Designing a minibinder against a ribosomal eL8/eL30/eS12/Gadd45 domain protein

The starting design is a 63-residue minibinder that lays two helices against a largely helical patch of its target, a ribosomal protein eL8/eL30/eS12/Gadd45 domain-containing protein from the Terrabacteria group. All structures and binding outcomes here are computed predictions, not laboratory observations.

Target sequence, possibly one domain of the protein: MNNLGLAYRARKLTYGTTNVIKSIRDGSAKLIIIARDASDNTKKKITDKCKYYDIPFKIEFISAEISNAIGKKNIMVVSILDSGFKEMLL

Starting design: SPTREEVAEQIGIGLNFIREMLRRMRLRRESGTATGRSERDSLNGIRAVLIELTELIDEYLAS

Folding the sequences together gives this model.
Amino acid sequence: MNNLGLAYRARKLTYGTTNVIKSIRDGSAKLIIIARDASDNTKKKITDKCKYYDIPFKIEFISAEISNAIGKKNIMVVSILDSGFKEMLL
Amino acid sequence: SPTREEVAEQIGIGLNFIREMLRRMRLRRESGTATGRSERDSLNGIRAVLIELTELIDEYLAS
């Protein structure tokens, strides 16, 4: 959790379904984190993309925790854009 | 805007990131699993955090 805020500040995190899918497709995504309370549709959509493009993901935290860590509201999914931050968040 | 205490906490988080990354790099070298890519990735993460630590220190001193 502590490193999500740092990743955001360092511009090594993007958030929201549209941006996350873009990062998966263009290869910049290193790890996807999906909130436990994201809808089943959102979880399926994102995990299907991760599996297709061979991007690791985890379903962890709730939306409130992710949102608070990066100073936003209603964030269900984030993409980690740096391998060092990926390692620290695994 | 963050409080002085919140900035100090963020500095600590950044320092811990660097310490842990260096520890993991050492362990990979000792176990023979370090690669050129793993070394570059680790150092790029450390470099990004060093930049943010500089900014956080500036914020603290200005508070």

At the center, binder Phe17 on helix 1 sits among target Leu6, Gly84, Phe85 and Met88, while binder Val49 on helix 2 meets the same Leu6 and Phe85. Charged pairs flank this nonpolar core: binder Arg24 and Arg28 form salt bridges with target Glu87, and binder Glu52 and Glu59 with target Arg9. Each mutant is compared with the parent sequence, meaning the best design up to that point.

1. Is E20L+E59N expected to enhance or reduce affinity? Prediction: Expected to reduce it. In the parent sequence, binder Glu20 rests against target Met88 and binder Glu59 pairs with target Arg9. The mutant cannot be placed reliably, so its contacts are unknown. Neutral asparagine cannot form a salt bridge, which may contribute, though either change could be responsible.

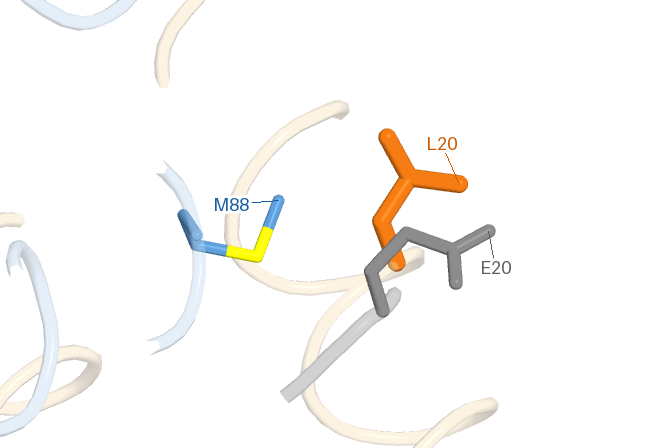
E20L beside target Met88, with the old side chain in gray, the new one in orange and the target in blue. Here and below, any dashes link polar atoms that lie close in one sampled model; the description keeps to bonds found in a majority of the models.

2. In brief, what is the binding consequence of F17M+R24V+L56E? Prediction: Steep decline. The binder gives up its central Phe17 ring, the Arg24 that holds both side chain and backbone of target Glu87, and the Leu56 that leans on target Arg9. No dependable binding arrangement emerges, perhaps because the core and both flanks are disturbed together.

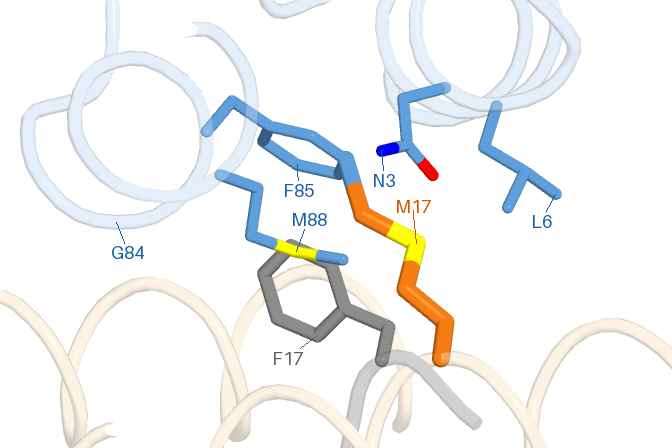
F17M with target Asn3, Leu6, Gly84, Phe85 and Met88.

3. Does M21E+L56H+E59K weaken or strengthen association with the target? Prediction: Weakens it. The binder also docks differently. Its Met21 lies against target Gly84 and Met88, whereas Glu21 hydrogen-bonds to target Asn41. Binder positions 56 and 59 both leave target Arg9: His56 hydrogen-bonds to target Thr18 and Asn19, and Lys59 finds no lasting partner. Like charges near target Glu87 and Arg9 may disfavor the original site.

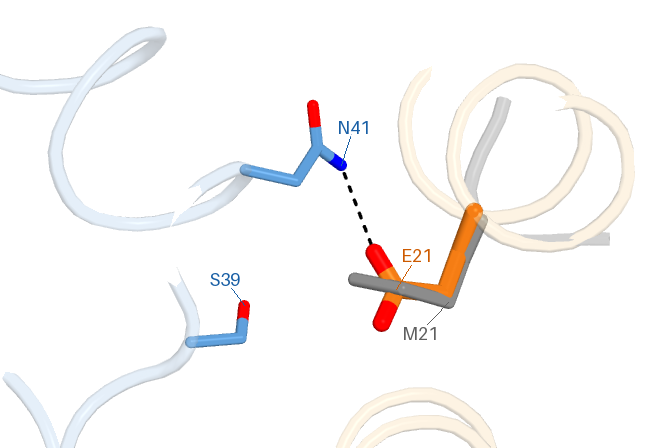
M21E with target Ser39 and Asn41, the old binder laid onto the new pose.

4. Should I13L+V49L raise or lower affinity? Prediction: Expected to lower it sharply. Binder Ile13 touches target Asn2, and binder Val49 fits against target Leu6 and Phe85. With leucines, the binder's position becomes uncertain. Both sites remain nonpolar, which suggests that shape or size matters at one or both.

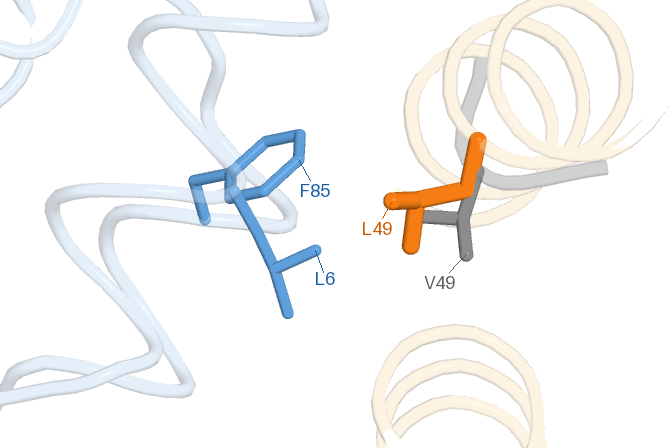
V49L next to target Leu6 and Phe85.

5. How would you sum up the effect of F17M+L56P on binding? Prediction: Large decline. A flexible chain replaces the binder's central ring, and proline replaces its leucine beside target Arg9. Proline lacks the backbone hydrogen-bond donor that helices rely on and may distort helix 2, but there is no trustworthy complex to confirm this.

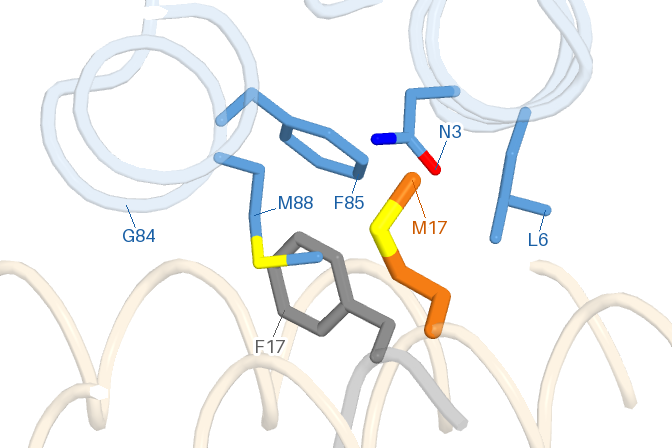
F17M among target Asn3, Leu6, Gly84, Phe85 and Met88.

6. Does F17I+E55W loosen or tighten the association? Prediction: Loosens it greatly. Binder Glu55 only grazes target Arg9, while binder Phe17 is central, and the mutant settles into no clear position. Isoleucine may cover the target's nonpolar patch poorly, though the bulky new tryptophan could also interfere.

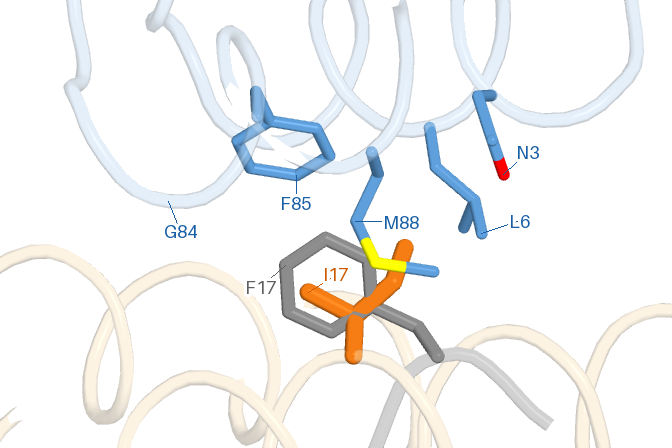
F17I with target Asn3, Leu6, Gly84, Phe85 and Met88.

7. Is F17A+R24M+D41Y likely to be affinity-enhancing or affinity-reducing? Prediction: Strongly reducing. Alanine removes the binder's core ring, methionine removes a charge facing target Glu87, and tyrosine adds bulk where binder Asp41 meets target Ser83. Any of these could explain why the docking becomes unreliable.

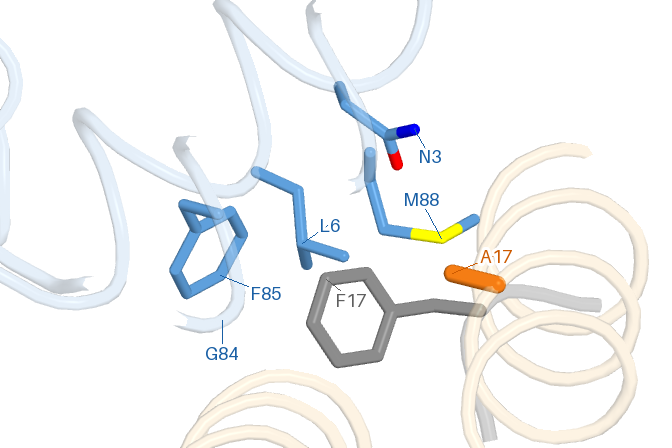
F17A laid onto the earlier design's pose, with target Asn3, Leu6, Gly84, Phe85 and Met88.

8. In a word or two, what does E20K+D41L do to binding? Prediction: Marked decline. The binder loses acidic residues beside target Met88 and Ser83, and no convincing complex forms. Neither makes a salt bridge to the target in the parent sequence, so the old contacts do not readily explain so large a loss.

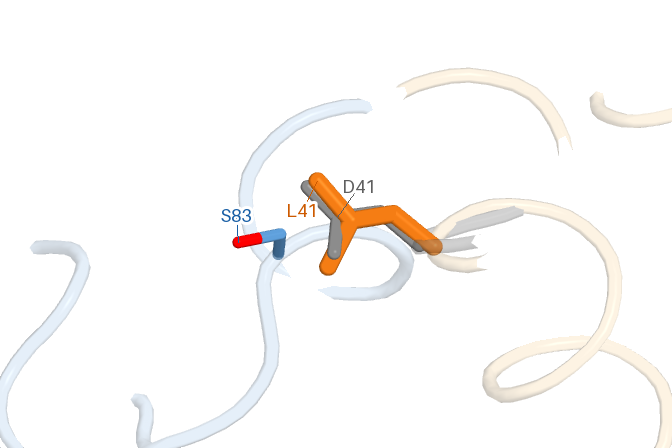
D41L laid onto the earlier design's pose, beside target Ser83.

9. Does I13H+R28K+N44Y strengthen or weaken the binder's hold? Prediction: Weakens it severely. In the parent sequence, Ile13 meets target Asn2, Arg28 pairs with target Glu87, and Asn44 just brushes target Asp82. The new contacts are unresolved. A polar histidine near the core is one possible cause, alongside lysine's shorter reach and tyrosine's bulk.

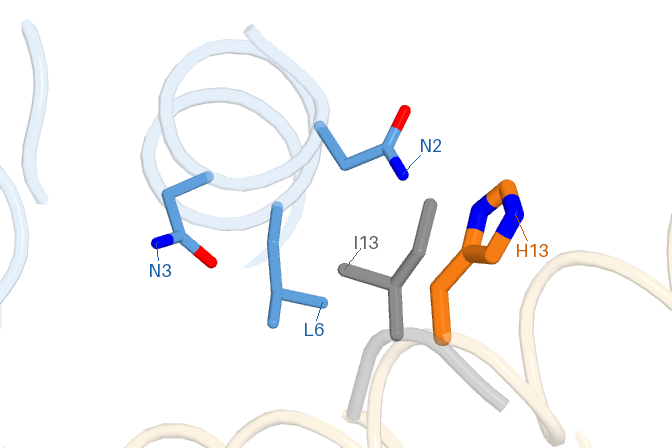
I13H near target Asn2, Asn3 and Leu6.

10. Is F17L+L56M expected to increase or decrease affinity? Prediction: Expected to decrease it substantially. The binder stays nonpolar both at the core and beside target Arg9, yet has no well-defined placement. Every nonaromatic replacement of binder Phe17 so far fares badly, hinting that the ring matters, although each comes with other changes. The starting design is still the parent sequence.

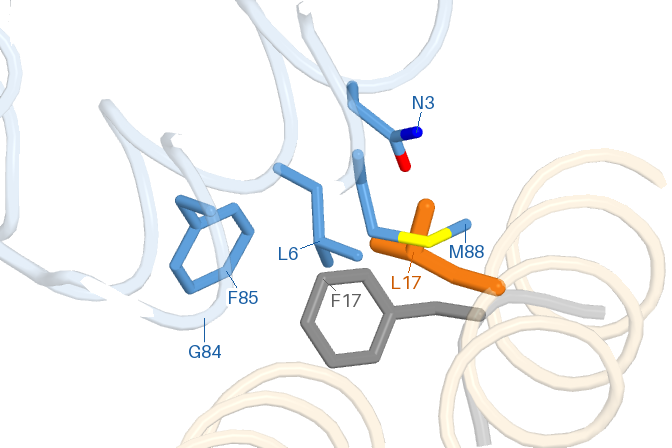
F17L laid onto the earlier design's pose, with target Asn3, Leu6, Gly84, Phe85 and Met88.

11. Briefly, what is the binding consequence of M21R+E52Y? Prediction: Large improvement. Binder Arg21 keeps methionine's contact with target Gly84, leaves target Met88 and forms a salt bridge with target Glu87. Binder Tyr52 gives up the salt bridge to target Arg9 and the contact with target Ala10, but still lies against that arginine and reaches target Leu6, plausibly extending the nonpolar core. Binder Ile13 also gains target Leu6, and binder Ala48 gains target Lys12. Meanwhile, binder Leu56 and Glu59 lose their contacts with target Arg9, and binder Arg24 its packing against target Glu87. Neither change can be credited alone, and both enter the parent sequence.

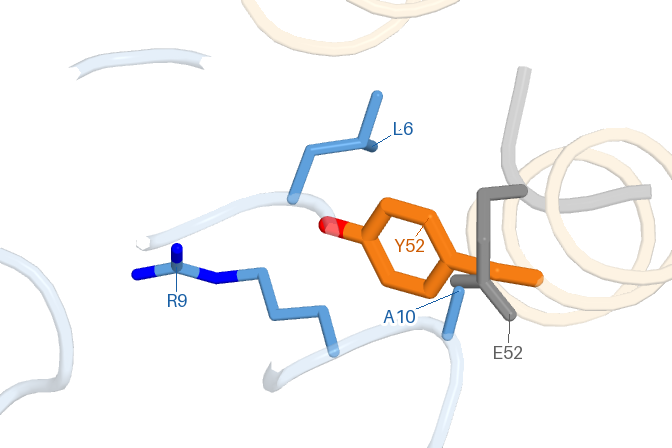
E52Y with target Leu6, Arg9 and Ala10.

12. Does F17W weaken or strengthen the association? Prediction: Does neither. Binder Trp17 retains target Leu6, Phe85 and Met88 but loses Gly84, and binder Arg24 picks up target Met88. The site apparently accepts a larger aromatic ring without benefiting from it. The parent sequence keeps Phe17.

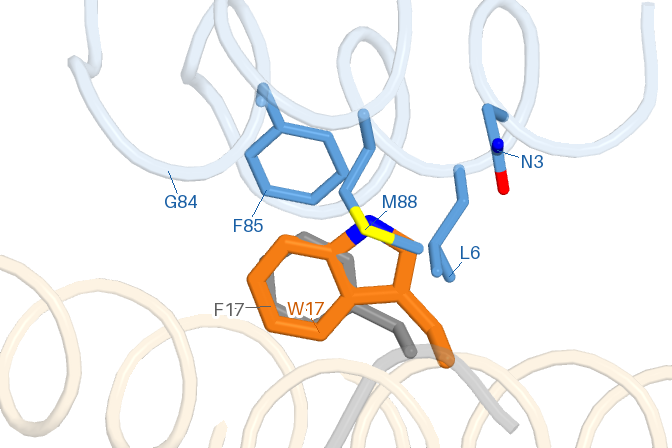
F17W among target Asn3, Leu6, Gly84, Phe85 and Met88.

13. Should I13F+D41T enhance or reduce affinity? Prediction: Expected to reduce it greatly. Binder Ile13 now fits against target Asn2 and Leu6, while binder Asp41 only skims target Asp82 and Ser83. The mutant cannot be positioned with confidence. Phenylalanine may crowd the core's edge, or the branched threonine may suit helix 2 poorly.

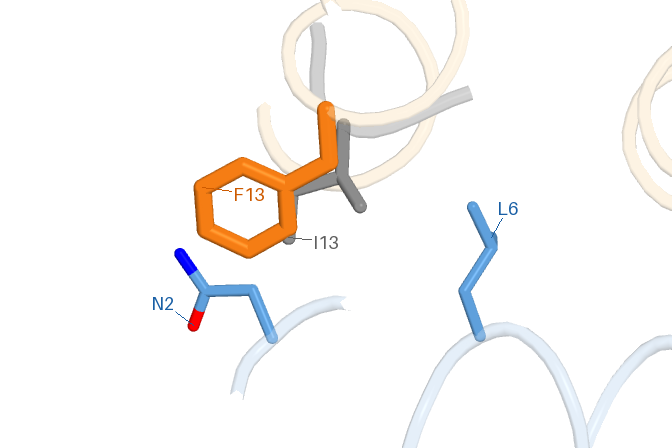
I13F beside target Asn2 and Leu6.

14. What is the effect of R21A on binding? Prediction: Improvement. Binder Arg21's contact with target Gly84 and salt bridge to target Glu87 disappear, and Ala21 scarcely reaches target Met88. However, binder Asp41 gains a hydrogen bond to target Ser83, binder Arg24 meets target Met88, and binder Phe17 trades target Gly84 for Asn3. The small side chain may let its neighbors settle more favorably, and the salt bridge appears dispensable here. Ala21 is carried forward.

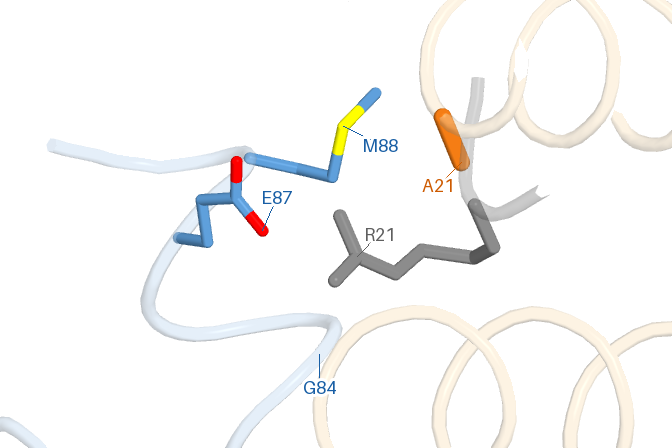
R21A with target Gly84, Glu87 and Met88.

15. Does E5R tighten or loosen the association? Prediction: Does neither. Binder position 5 makes no persistent target contact with either side chain, which probably explains why reversing its charge matters little. A hydrogen bond from binder Gln10 to target Arg9 is lost at no evident cost. The parent sequence keeps Glu5.

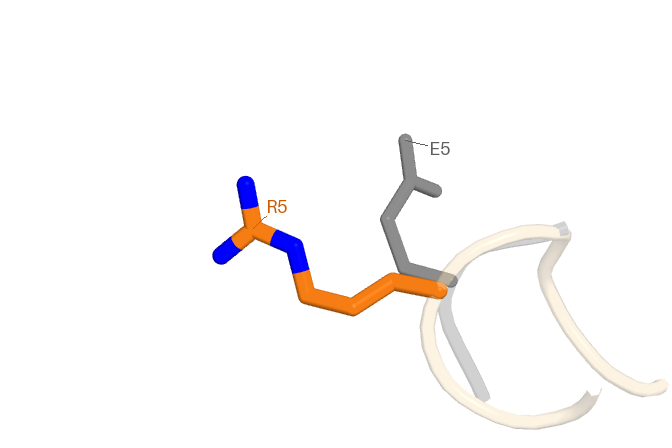
E5R, with no target residue near enough to be drawn.

16. Is I13N+F17I expected to raise or lower affinity? Prediction: Expected to lower it steeply. Binder Ile13 and Phe17 share target Leu6, and the ring also meets target Asn3, Phe85 and Met88. Making one polar and the other smaller probably undermines this shared packing, though the mutant yields no reliable complex to inspect.

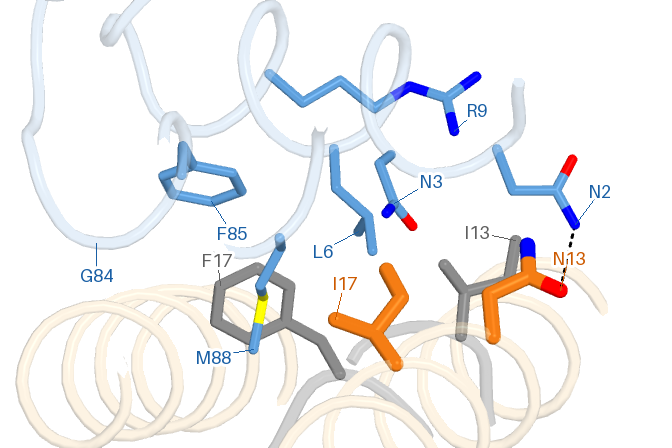
I13N+F17I with target Asn2, Asn3, Leu6, Arg9, Gly84, Phe85 and Met88.

17. What verdict describes the binding consequence of A21R+D41N+G45S? Prediction: Improvement. Unlike alanine, binder Arg21 lies along target Gly84, Glu87 and Met88, restoring the salt bridge. Binder Asn41 stays against target Ser83 but loses aspartate's hydrogen bond to it and the backbone bond to target Gly84. Where binder Gly45 makes only glancing contact, Ser45 hydrogen-bonds to target Asp82 and the backbone of target Gly84. Binder Gln10 lets go of target Arg9, and binder Phe17 of target Asn3. Since alanine beats arginine in mutant 14, the gain plausibly depends on the helix 2 changes, though neither is tested alone. All three changes are kept.

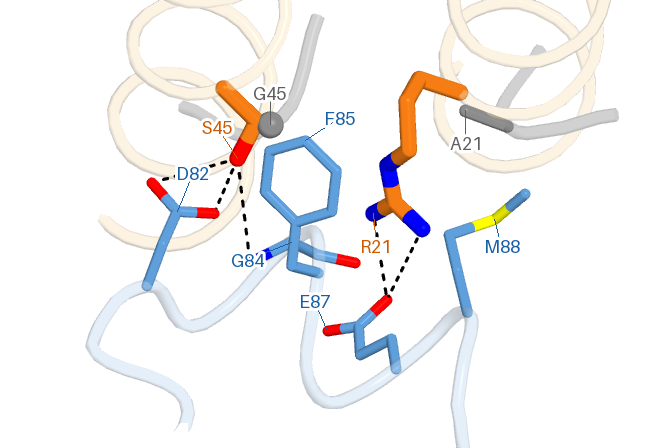
A21R+G45S with target Asp82, Gly84, Phe85, Glu87 and Met88.

Mutant 17 is the best design overall, differing from the start by M21R+D41N+G45S+E52Y. It is predicted to bind far better than the starting design, and its interface is modelled with confidence.

Final design: SPTREEVAEQIGIGLNFIRERLRRMRLRRESGTATGRSERNSLNSIRAVLIYLTELIDEYLAS

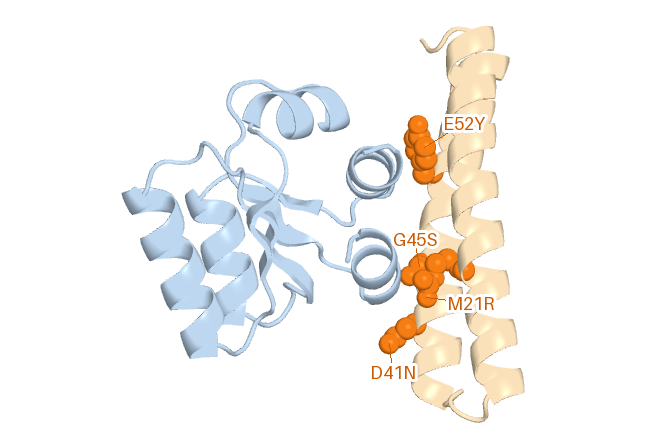
The whole final complex, with the target in pale blue, the binder in pale orange and the side chains that differ from the start as orange spheres.

For this target, the predictions favor a closely fitted nonpolar core over its Leu6, Phe85 and Met88. The binder supplies an aromatic ring at position 17, where phenylalanine and tryptophan do about equally well, supported by the branched Ile13 and Val49. The better designs also carry Tyr52, which ends up against target Leu6, Arg9 and Ala10.

Around that core, the predictions favor complementary polar groups. In the final design, binder Arg21, Arg24 and Arg28 engage target Glu87, although position 21 depends on its surroundings and also accepts alanine. Compact, polar Asn41 and Ser45 on the binder meet the target stretch from Asp82 to Gly84, while binder Ala48 rests against target Lys12 and binder Glu55 pairs with target Arg11.

The predictions disfavor binders with a nonaromatic residue at 17, replacements for Ile13, Arg24 or Val49, bulky residues at 41, or proline within helix 2. These cautions all come from mutants with several changes, so each is an inference about the individual position.